Reshaping a minibinder against CutA

The starting design is a 90-residue minibinder that rests one long helix against its target, the divalent-cation tolerance protein CutA from the Microgenomates group.

Target sequence: MITGRRSVTMYYQVFVSAENQTQANDIVEVIVGKKLASGGMITHGPSRFWWKGKIASVDYYNISLFTIEKKYRDLENEVRRISPEEVSMIWRIPLDANPEFFKWIDQSLA

Starting design: GKEEIKKFLDDKLLAFREAQLLIMNPLYRELKEKKFAAEEAKDEGSDDAEAKEKAYQDKKKEYNALNAKLTAIYASMKAKVEYINALLDQ

Here is the predicted structure of the unmutated complex.
Amino acid sequence: MITGRRSVTMYYQVFVSAENQTQANDIVEVIVGKKLASGGMITHGPSRFWWKGKIASVDYYNISLFTIEKKYRDLENEVRRISPEEVSMIWRIPLDANPEFFKWIDQSLA
Amino acid sequence: GKEEIKKFLDDKLLAFREAQLLIMNPLYRELKEKKFAAEEAKDEGSDDAEAKEKAYQDKKKEYNALNAKLTAIYASMKAKVEYINALLDQ
């Protein structure tokens, strides 16, 4: 039984959609600059989505960000505020990673 | 201290980028709506297809011009901040 004063930090990989490179760059610049995420990586590729009753085929962008539990809501709210998309795709998954990676996230967000 | 000045300047740069995005996003959505309307009119052979294409192209020019102006202002601000930071590090 742990009765100590330390809490367990929950780490997340957060994903955010963008329609093009400029939007993705702008979102990452703001989110990382405000220390809502420690960093971000951008990927893109052929995508298919149901949209307004039909399947859209588009080259779409996915932003990968690293953050912690206490920053997540502010991160999501900021993306919703600055994204030009009608429907932003924003989701997270738990991040289990090497300790040096976690330390970098903590230090970047301090 | 100089670290407080650097943070202040960085915060101002970020605030400008945020403001630029908030200004441009409604225009971008309007541009997308006009693009869709122009494409739809063309596909359907509507009598107003040429007028809708012109409306789209005019809005696109307006959007690009404003965004380029704001981006240039940001670049100027960033260059000044970089110069000030260099002086603070001497």

All structures and outcomes here are predictions from a structural model, plausible but untested by experiment.

Along the binder's first helix, Leu14 and Leu21 supply nonpolar packing, while Arg17 and Glu18 pair with opposite charges on the target's helices. Further along, Asn25, Tyr28 and Arg29 gather around Pro84 in a target loop, and Tyr28 and Lys32 reach target Glu19. The second helix contributes Tyr74. Each design below mutates the best binder so far, called the incumbent.

1. Problem: Binder Asn25 and Arg29 hydrogen-bond to the target backbone from Ile82 to Pro84, and Lys32 pairs with target Glu19. Would Asn25 to Glu, Arg29 to Ile and Lys32 to Ser make a stronger or a weaker candidate? Solution: Far weaker, the prediction says, and the starting design stays. The variant has no reliable placement on the target. Giving up several polar anchors at once is a likely cause, though their shares cannot be separated.

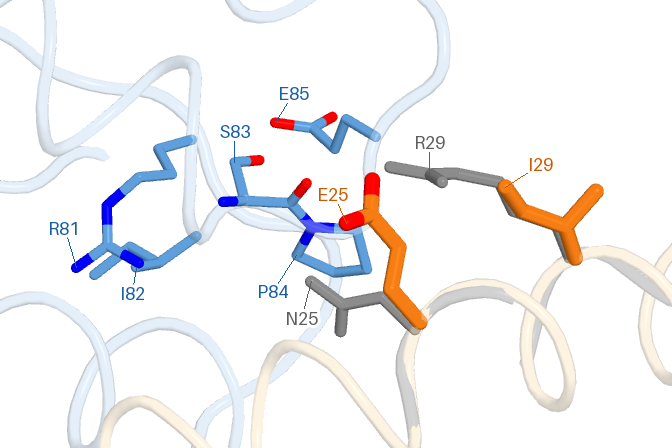
Asn25 to Glu and Arg29 to Ile are overlaid on the earlier pose, with old side chains gray, new ones orange and target Arg81 through Glu85 blue. Each close-up shows one of several predicted models, with close polar atoms joined by dashes; some don't hold up in repeat predictions, and the text doesn't count them.

2. Problem: Binder Arg17 forms salt bridges with target Asp26 and Glu29, and Leu21 lies against target Asp26 and Ile82. What is the outcome of Arg17 to Glu with Leu21 to Asp? Solution: Severely impaired binding is predicted. No dependable complex emerges, but both new carboxylates would face an acidic patch, so repulsion and lost nonpolar packing are reasonable suspects.

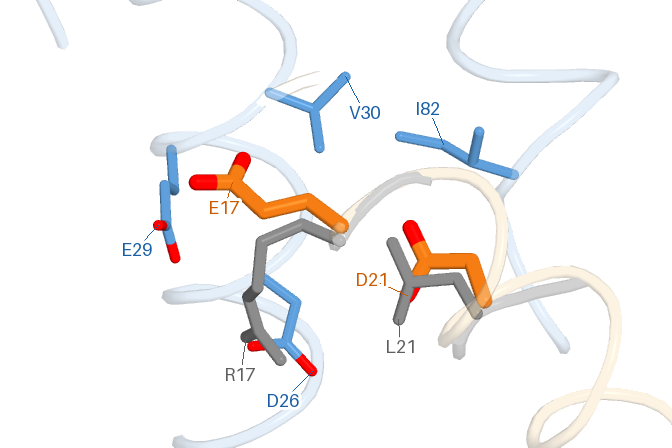
Arg17 to Glu and Leu21 to Asp are overlaid on the earlier pose beside target Asp26, Glu29, Val30 and Ile82.

3. Problem: Binder Arg29 leans on target Pro84 and hydrogen-bonds to the backbone there and at Ser83. Is a design with only Arg29 to Gln worse at binding than the incumbent? Solution: Yes, it is predicted to be worse. Its position on the target is uncertain. Glutamine can donate hydrogen bonds, but it is shorter and uncharged, and may hold the loop less well.

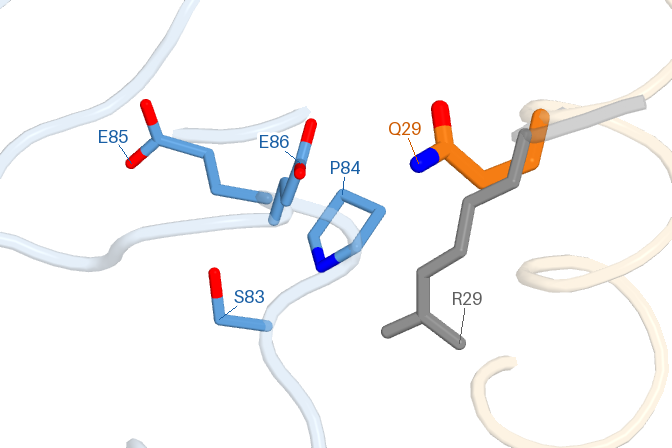
Arg29 to Gln appears with target Ser83 through Glu86.

4. Problem: Binder Glu18 bridges target Lys34 and Arg81, Leu21 touches target Asp26 and Ile82, and the binder's Asp43 makes no lasting contact. Would Glu18 to Lys, Leu21 to Tyr and Asp43 to Lys leave binding unaffected? Solution: No, predicted binding drops sharply. With no trustworthy pose, the reasons are inferences: lysine at 18 would face positive charges, and tyrosine may be too bulky at 21.

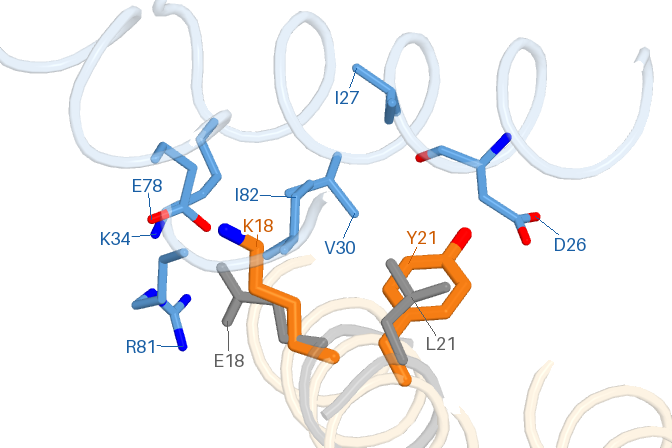
Leu21 to Tyr and Glu18 to Lys are overlaid on the earlier pose near target Asp26, Val30, Lys34, Arg81 and Ile82.

5. Problem: Binder Leu14 nestles against target Val30, Gly33 and Lys34, one turn from the salt bridges of binder Glu18. How does Leu14 to Ile with Glu18 to Lys stack up against the incumbent? Solution: Far behind it in modelled binding, and without a settled pose. The charge reversal shared with design 4 is the natural suspect, although neither design tests it alone.

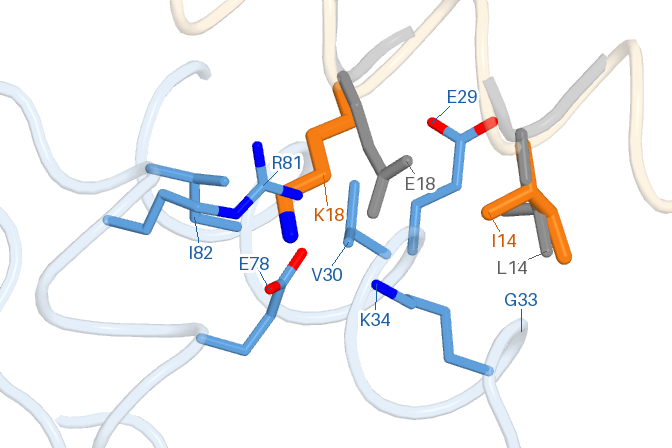
Glu18 to Lys and Leu14 to Ile are overlaid on the earlier pose near target Val30, Gly33, Lys34 and Arg81.

6. Problem: Binder Asn25 hydrogen-bonds to the backbone of target Ile82 and touches Pro84. How would Asn25 to Ser change the interaction? Solution: It is expected to weaken it. Serine keeps both the hydrogen bond and the packing, so the contacts do not explain the loss.

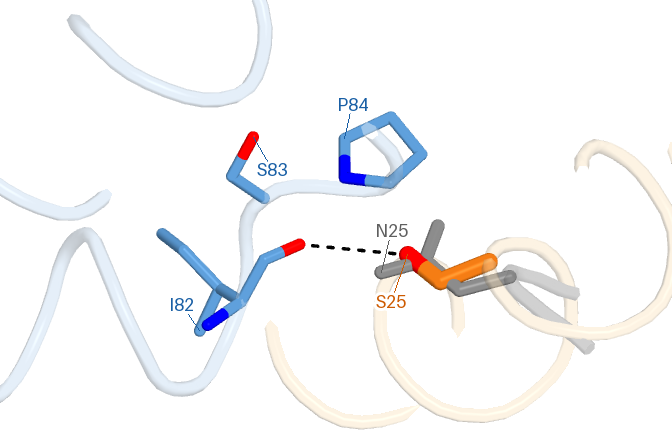
Asn25 to Ser is shown beside target Ile82, Ser83 and Pro84.

7. Problem: Binder Leu14 covers target Val30, Gly33 and Lys34, while Asn25 holds the backbone of target Ile82. Would Leu14 to Val with Asn25 to Arg be a stronger or a weaker candidate? Solution: Weaker, by prediction. The shorter valine loses target Val30. Arg25 bonds to the backbone of target Arg81 and Ser83 instead, while binder Arg29 loses its bond to Ser83 and its packing against Pro84. Either thinner packing or competition for the loop could be responsible.

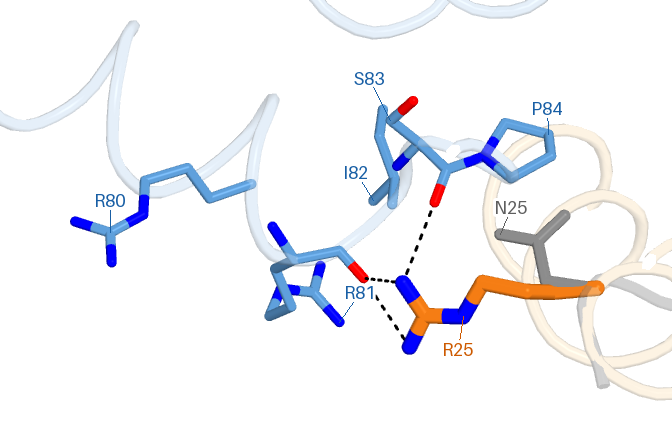
Asn25 to Arg is shown with target Arg80 through Pro84.

8. Problem: Binder Leu21 meets target Asp26 and Ile82, whereas the binder's Phe16 and Lys69 have no steady partner across the interface. What comes of Phe16 to Tyr, Leu21 to Tyr and Lys69 to Glu? Solution: Impaired binding is predicted, and the starting design remains the incumbent. The pose is unreliable. As in design 4, a ring at 21 may crowd the interface, though the other mutations could matter too.

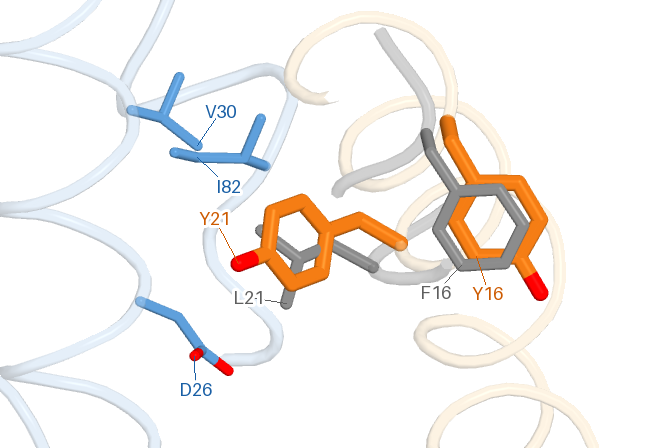
Leu21 to Tyr and Phe16 to Tyr appear with target Asp26, Val30 and Ile82.

9. Problem: Binder Arg17 pairs with both Asp26 and Glu29 of the target. Is the Arg17 to Lys design worse at binding than the incumbent? Solution: No, it is predicted to be better, and it becomes the incumbent. Lys17 forms a salt bridge with target Asp26 and lies against it, while binder Tyr74 now packs against target Glu29. Lysine keeps the positive charge, and its slimmer tip may let these neighbours fit together more closely.

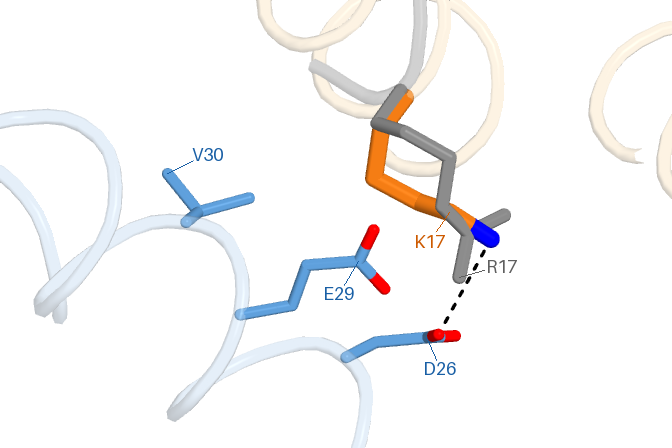
Arg17 to Lys is shown beside target Asp26, Glu29 and Val30.

10. Problem: Binder Glu18 pairs with target Lys34 and Arg81 but sits near the like-charged Glu78, and binder Tyr74 hydrogen-bonds to target Glu29. Would Glu18 to Tyr with Tyr74 to His leave binding unaffected? Solution: No, computed binding drops. Tyr18 hydrogen-bonds to target Glu78 and Arg81 and touches Val30 and Ile82, but the salt bridges are gone. His74 only grazes target Glu29, and binder Leu22 leaves target Arg81. The new contacts apparently fail to repay these losses.

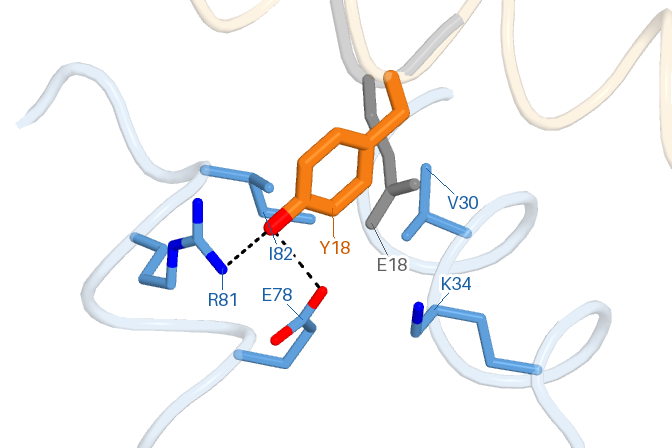
Glu18 to Tyr is shown among target Val30, Lys34, Glu78, Arg81 and Ile82.

11. Problem: Binder Leu14 rests on target Val30, Gly33 and Lys34, and Leu21 on target Asp26 and Ile82. How does Leu14 to Met with Leu21 to Ile stack up against the incumbent? Solution: Ahead of it in predicted binding, so both mutations join Lys17. Each position keeps its partners. Binder Tyr28 gains packing against target Gln23, while the binder's Glu18, Leu22 and Arg29 lose some contact. A subtly better fit is possible, but the contacts offer no clear explanation.

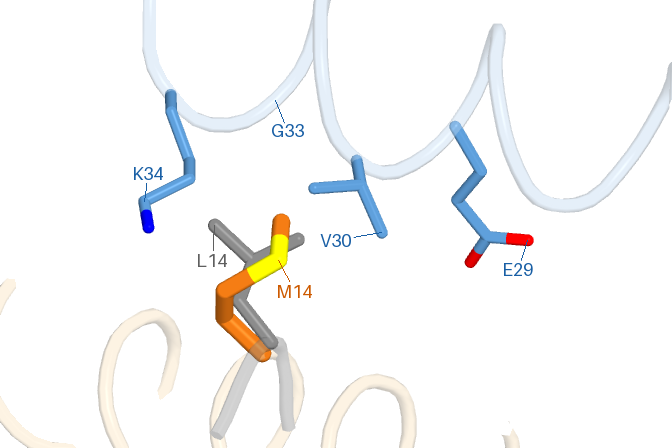
Leu14 to Met appears with target Glu29, Val30, Gly33 and Lys34.

12. Problem: Binder Glu18 forms salt bridges with target Lys34 and Arg81, as Lys32 does with target Glu19, while binder Lys61 has no regular contact. How would Glu18 to Met, Lys32 to Phe and Lys61 to Ala change the interaction? Solution: They weaken it in the model. Met18 packs against target Val30, Lys34, Arg81 and Ile82, but Phe32 hardly reaches target Glu19, and binder Tyr28 lets go of target Gln23. Nonpolar packing seems a poor substitute for these charge pairs.

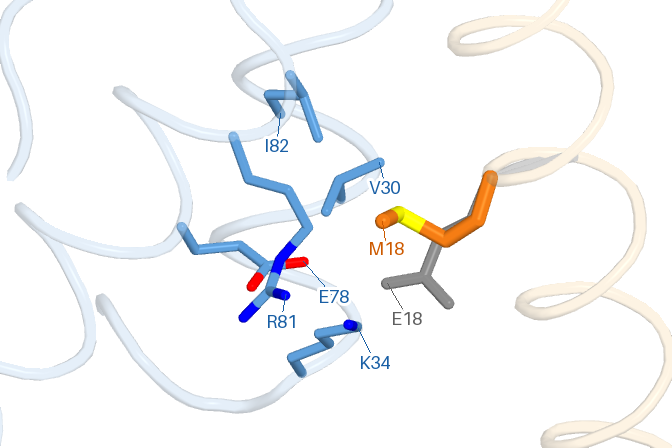
Glu18 to Met is shown among target Val30, Lys34, Glu78, Arg81 and Ile82.

13. Problem: Binder Met24 and Leu31 make no steady target contact, and Asn67, on the second helix, just brushes target Thr22. Would Met24 to Thr, Leu31 to Ala and Asn67 to Tyr make a stronger or a weaker candidate? Solution: Stronger, the prediction suggests, and all three are carried forward. Tyr67 lies against target Thr22 and hydrogen-bonds to Asp26, and the binder's Lys17, Glu18 and Leu22 gain packing. Thr24 and Ala31 still have no target partner, so tyrosine's longer reach is a plausible explanation, though it is not tested alone.

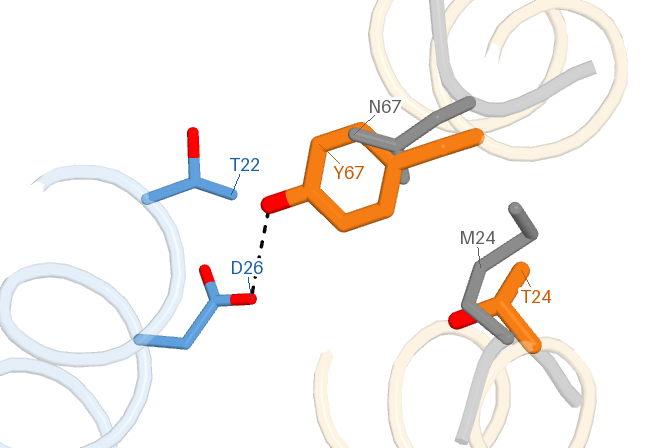
Asn67 to Tyr and Met24 to Thr appear with target Thr22 and Asp26.

14. Problem: Binder Met14 sits against target Val30, Gly33 and Lys34. What is the outcome of Met14 to Leu? Solution: Predicted binding is essentially unchanged, so the incumbent keeps methionine. Leucine touches the same residues, and either side chain seems to cover this patch. That hints that Ile21 mattered more in design 11, although the surrounding sequence has since changed.

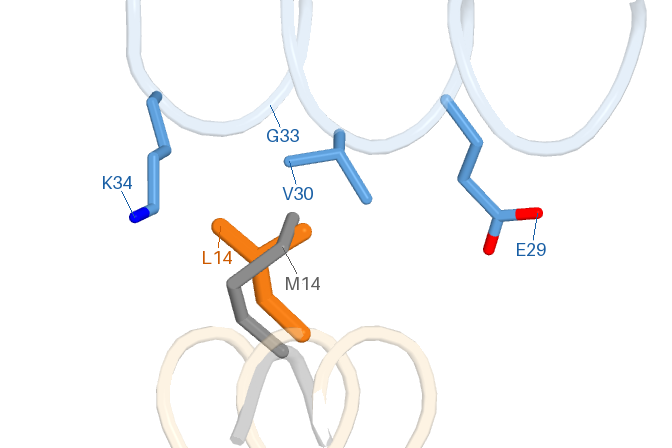
Met14 to Leu appears with target Glu29, Val30, Gly33 and Lys34.

15. Problem: Binder Leu22 touches target Arg81, Arg29 bonds to the backbone of target Pro84, and Tyr67 engages target Thr22 and Asp26. Is a design with Leu22 to Ile, Arg29 to Lys and Tyr67 to Asp worse at binding than the incumbent? Solution: Yes, it is computed to be worse. Ile22 and Asp67 scarcely meet the target, and Lys29 still touches Pro84 but loses the hydrogen bond. Any of these losses could contribute, as could placing an acid near target Asp26.

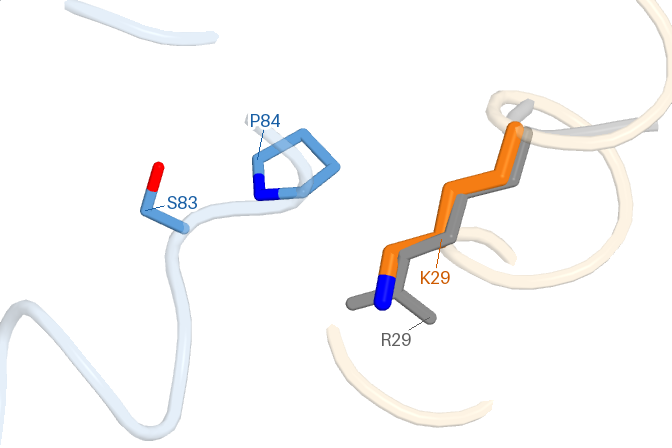
Arg29 to Lys is shown beside target Ser83 and Pro84.

16. Problem: Binder Ile21 spans target Asp26 and Ile82. Is it true that Ile21 to Ala would leave binding unaffected? Solution: No, binding is expected to drop, and isoleucine stays. Alanine keeps target Ile82 but loses Asp26, and nearby packing rearranges. A lone methyl group is probably too small to fill this space.

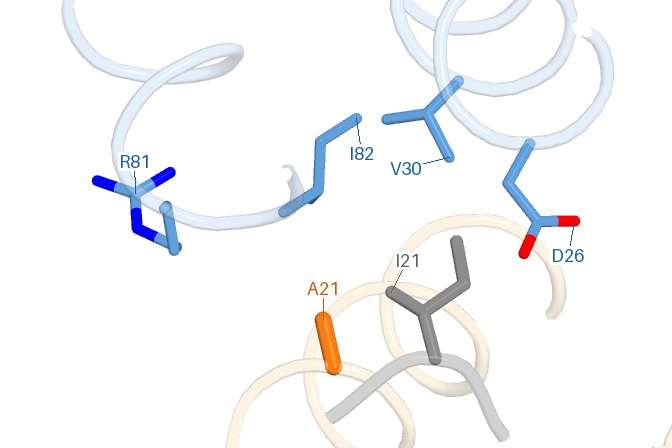
Ile21 to Ala is shown with target Asp26, Val30, Arg81 and Ile82.

The best design overall is design 13, predicted to bind far better than the start and modelled with a confident interface. It carries Leu14 to Met, Arg17 to Lys, Leu21 to Ile, Met24 to Thr, Leu31 to Ala and Asn67 to Tyr.

Final design: GKEEIKKFLDDKLMAFKEAQILITNPLYREAKEKKFAAEEAKDEGSDDAEAKEKAYQDKKKEYNALYAKLTAIYASMKAKVEYINALLDQ

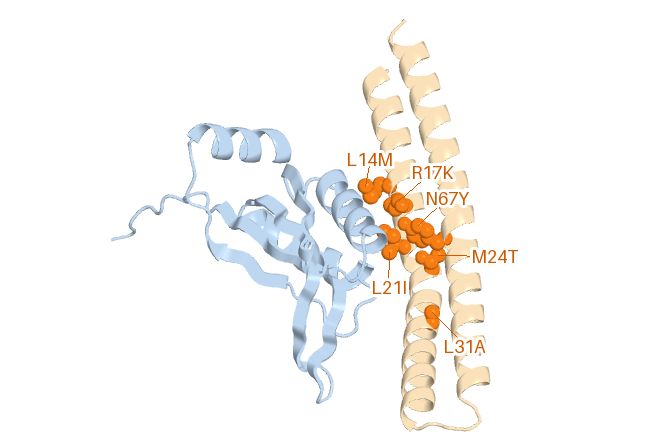
The final complex shows the target in pale blue and the binder in pale orange, with side chains that differ from the start as orange spheres.

Against CutA, the predictions favor medium-sized nonpolar side chains interleaved with matched charges. Binder position 14 takes methionine or leucine over target Val30, Gly33 and Lys34, and position 21 suits isoleucine between target Asp26 and Ile82. Position 17 prefers lysine to arginine beside target Asp26, and position 18 fares best as glutamate between target Lys34 and Arg81, although its replacements always come with other mutations.

At the target's loops, the predictions favor keeping binder Asn25 and Arg29 for backbone hydrogen bonds, along with Lys32 and the never-mutated Tyr28 facing target Glu19. On the second helix, the best design uses tyrosines at 67 and 74 to reach target Asp26 and Glu29. The modelled results argue against reversing the charges at 17 or 18, putting a tiny, acidic or aromatic residue at 21, shortening the side chains at 25 or 29, and trading salt bridges for extra packing.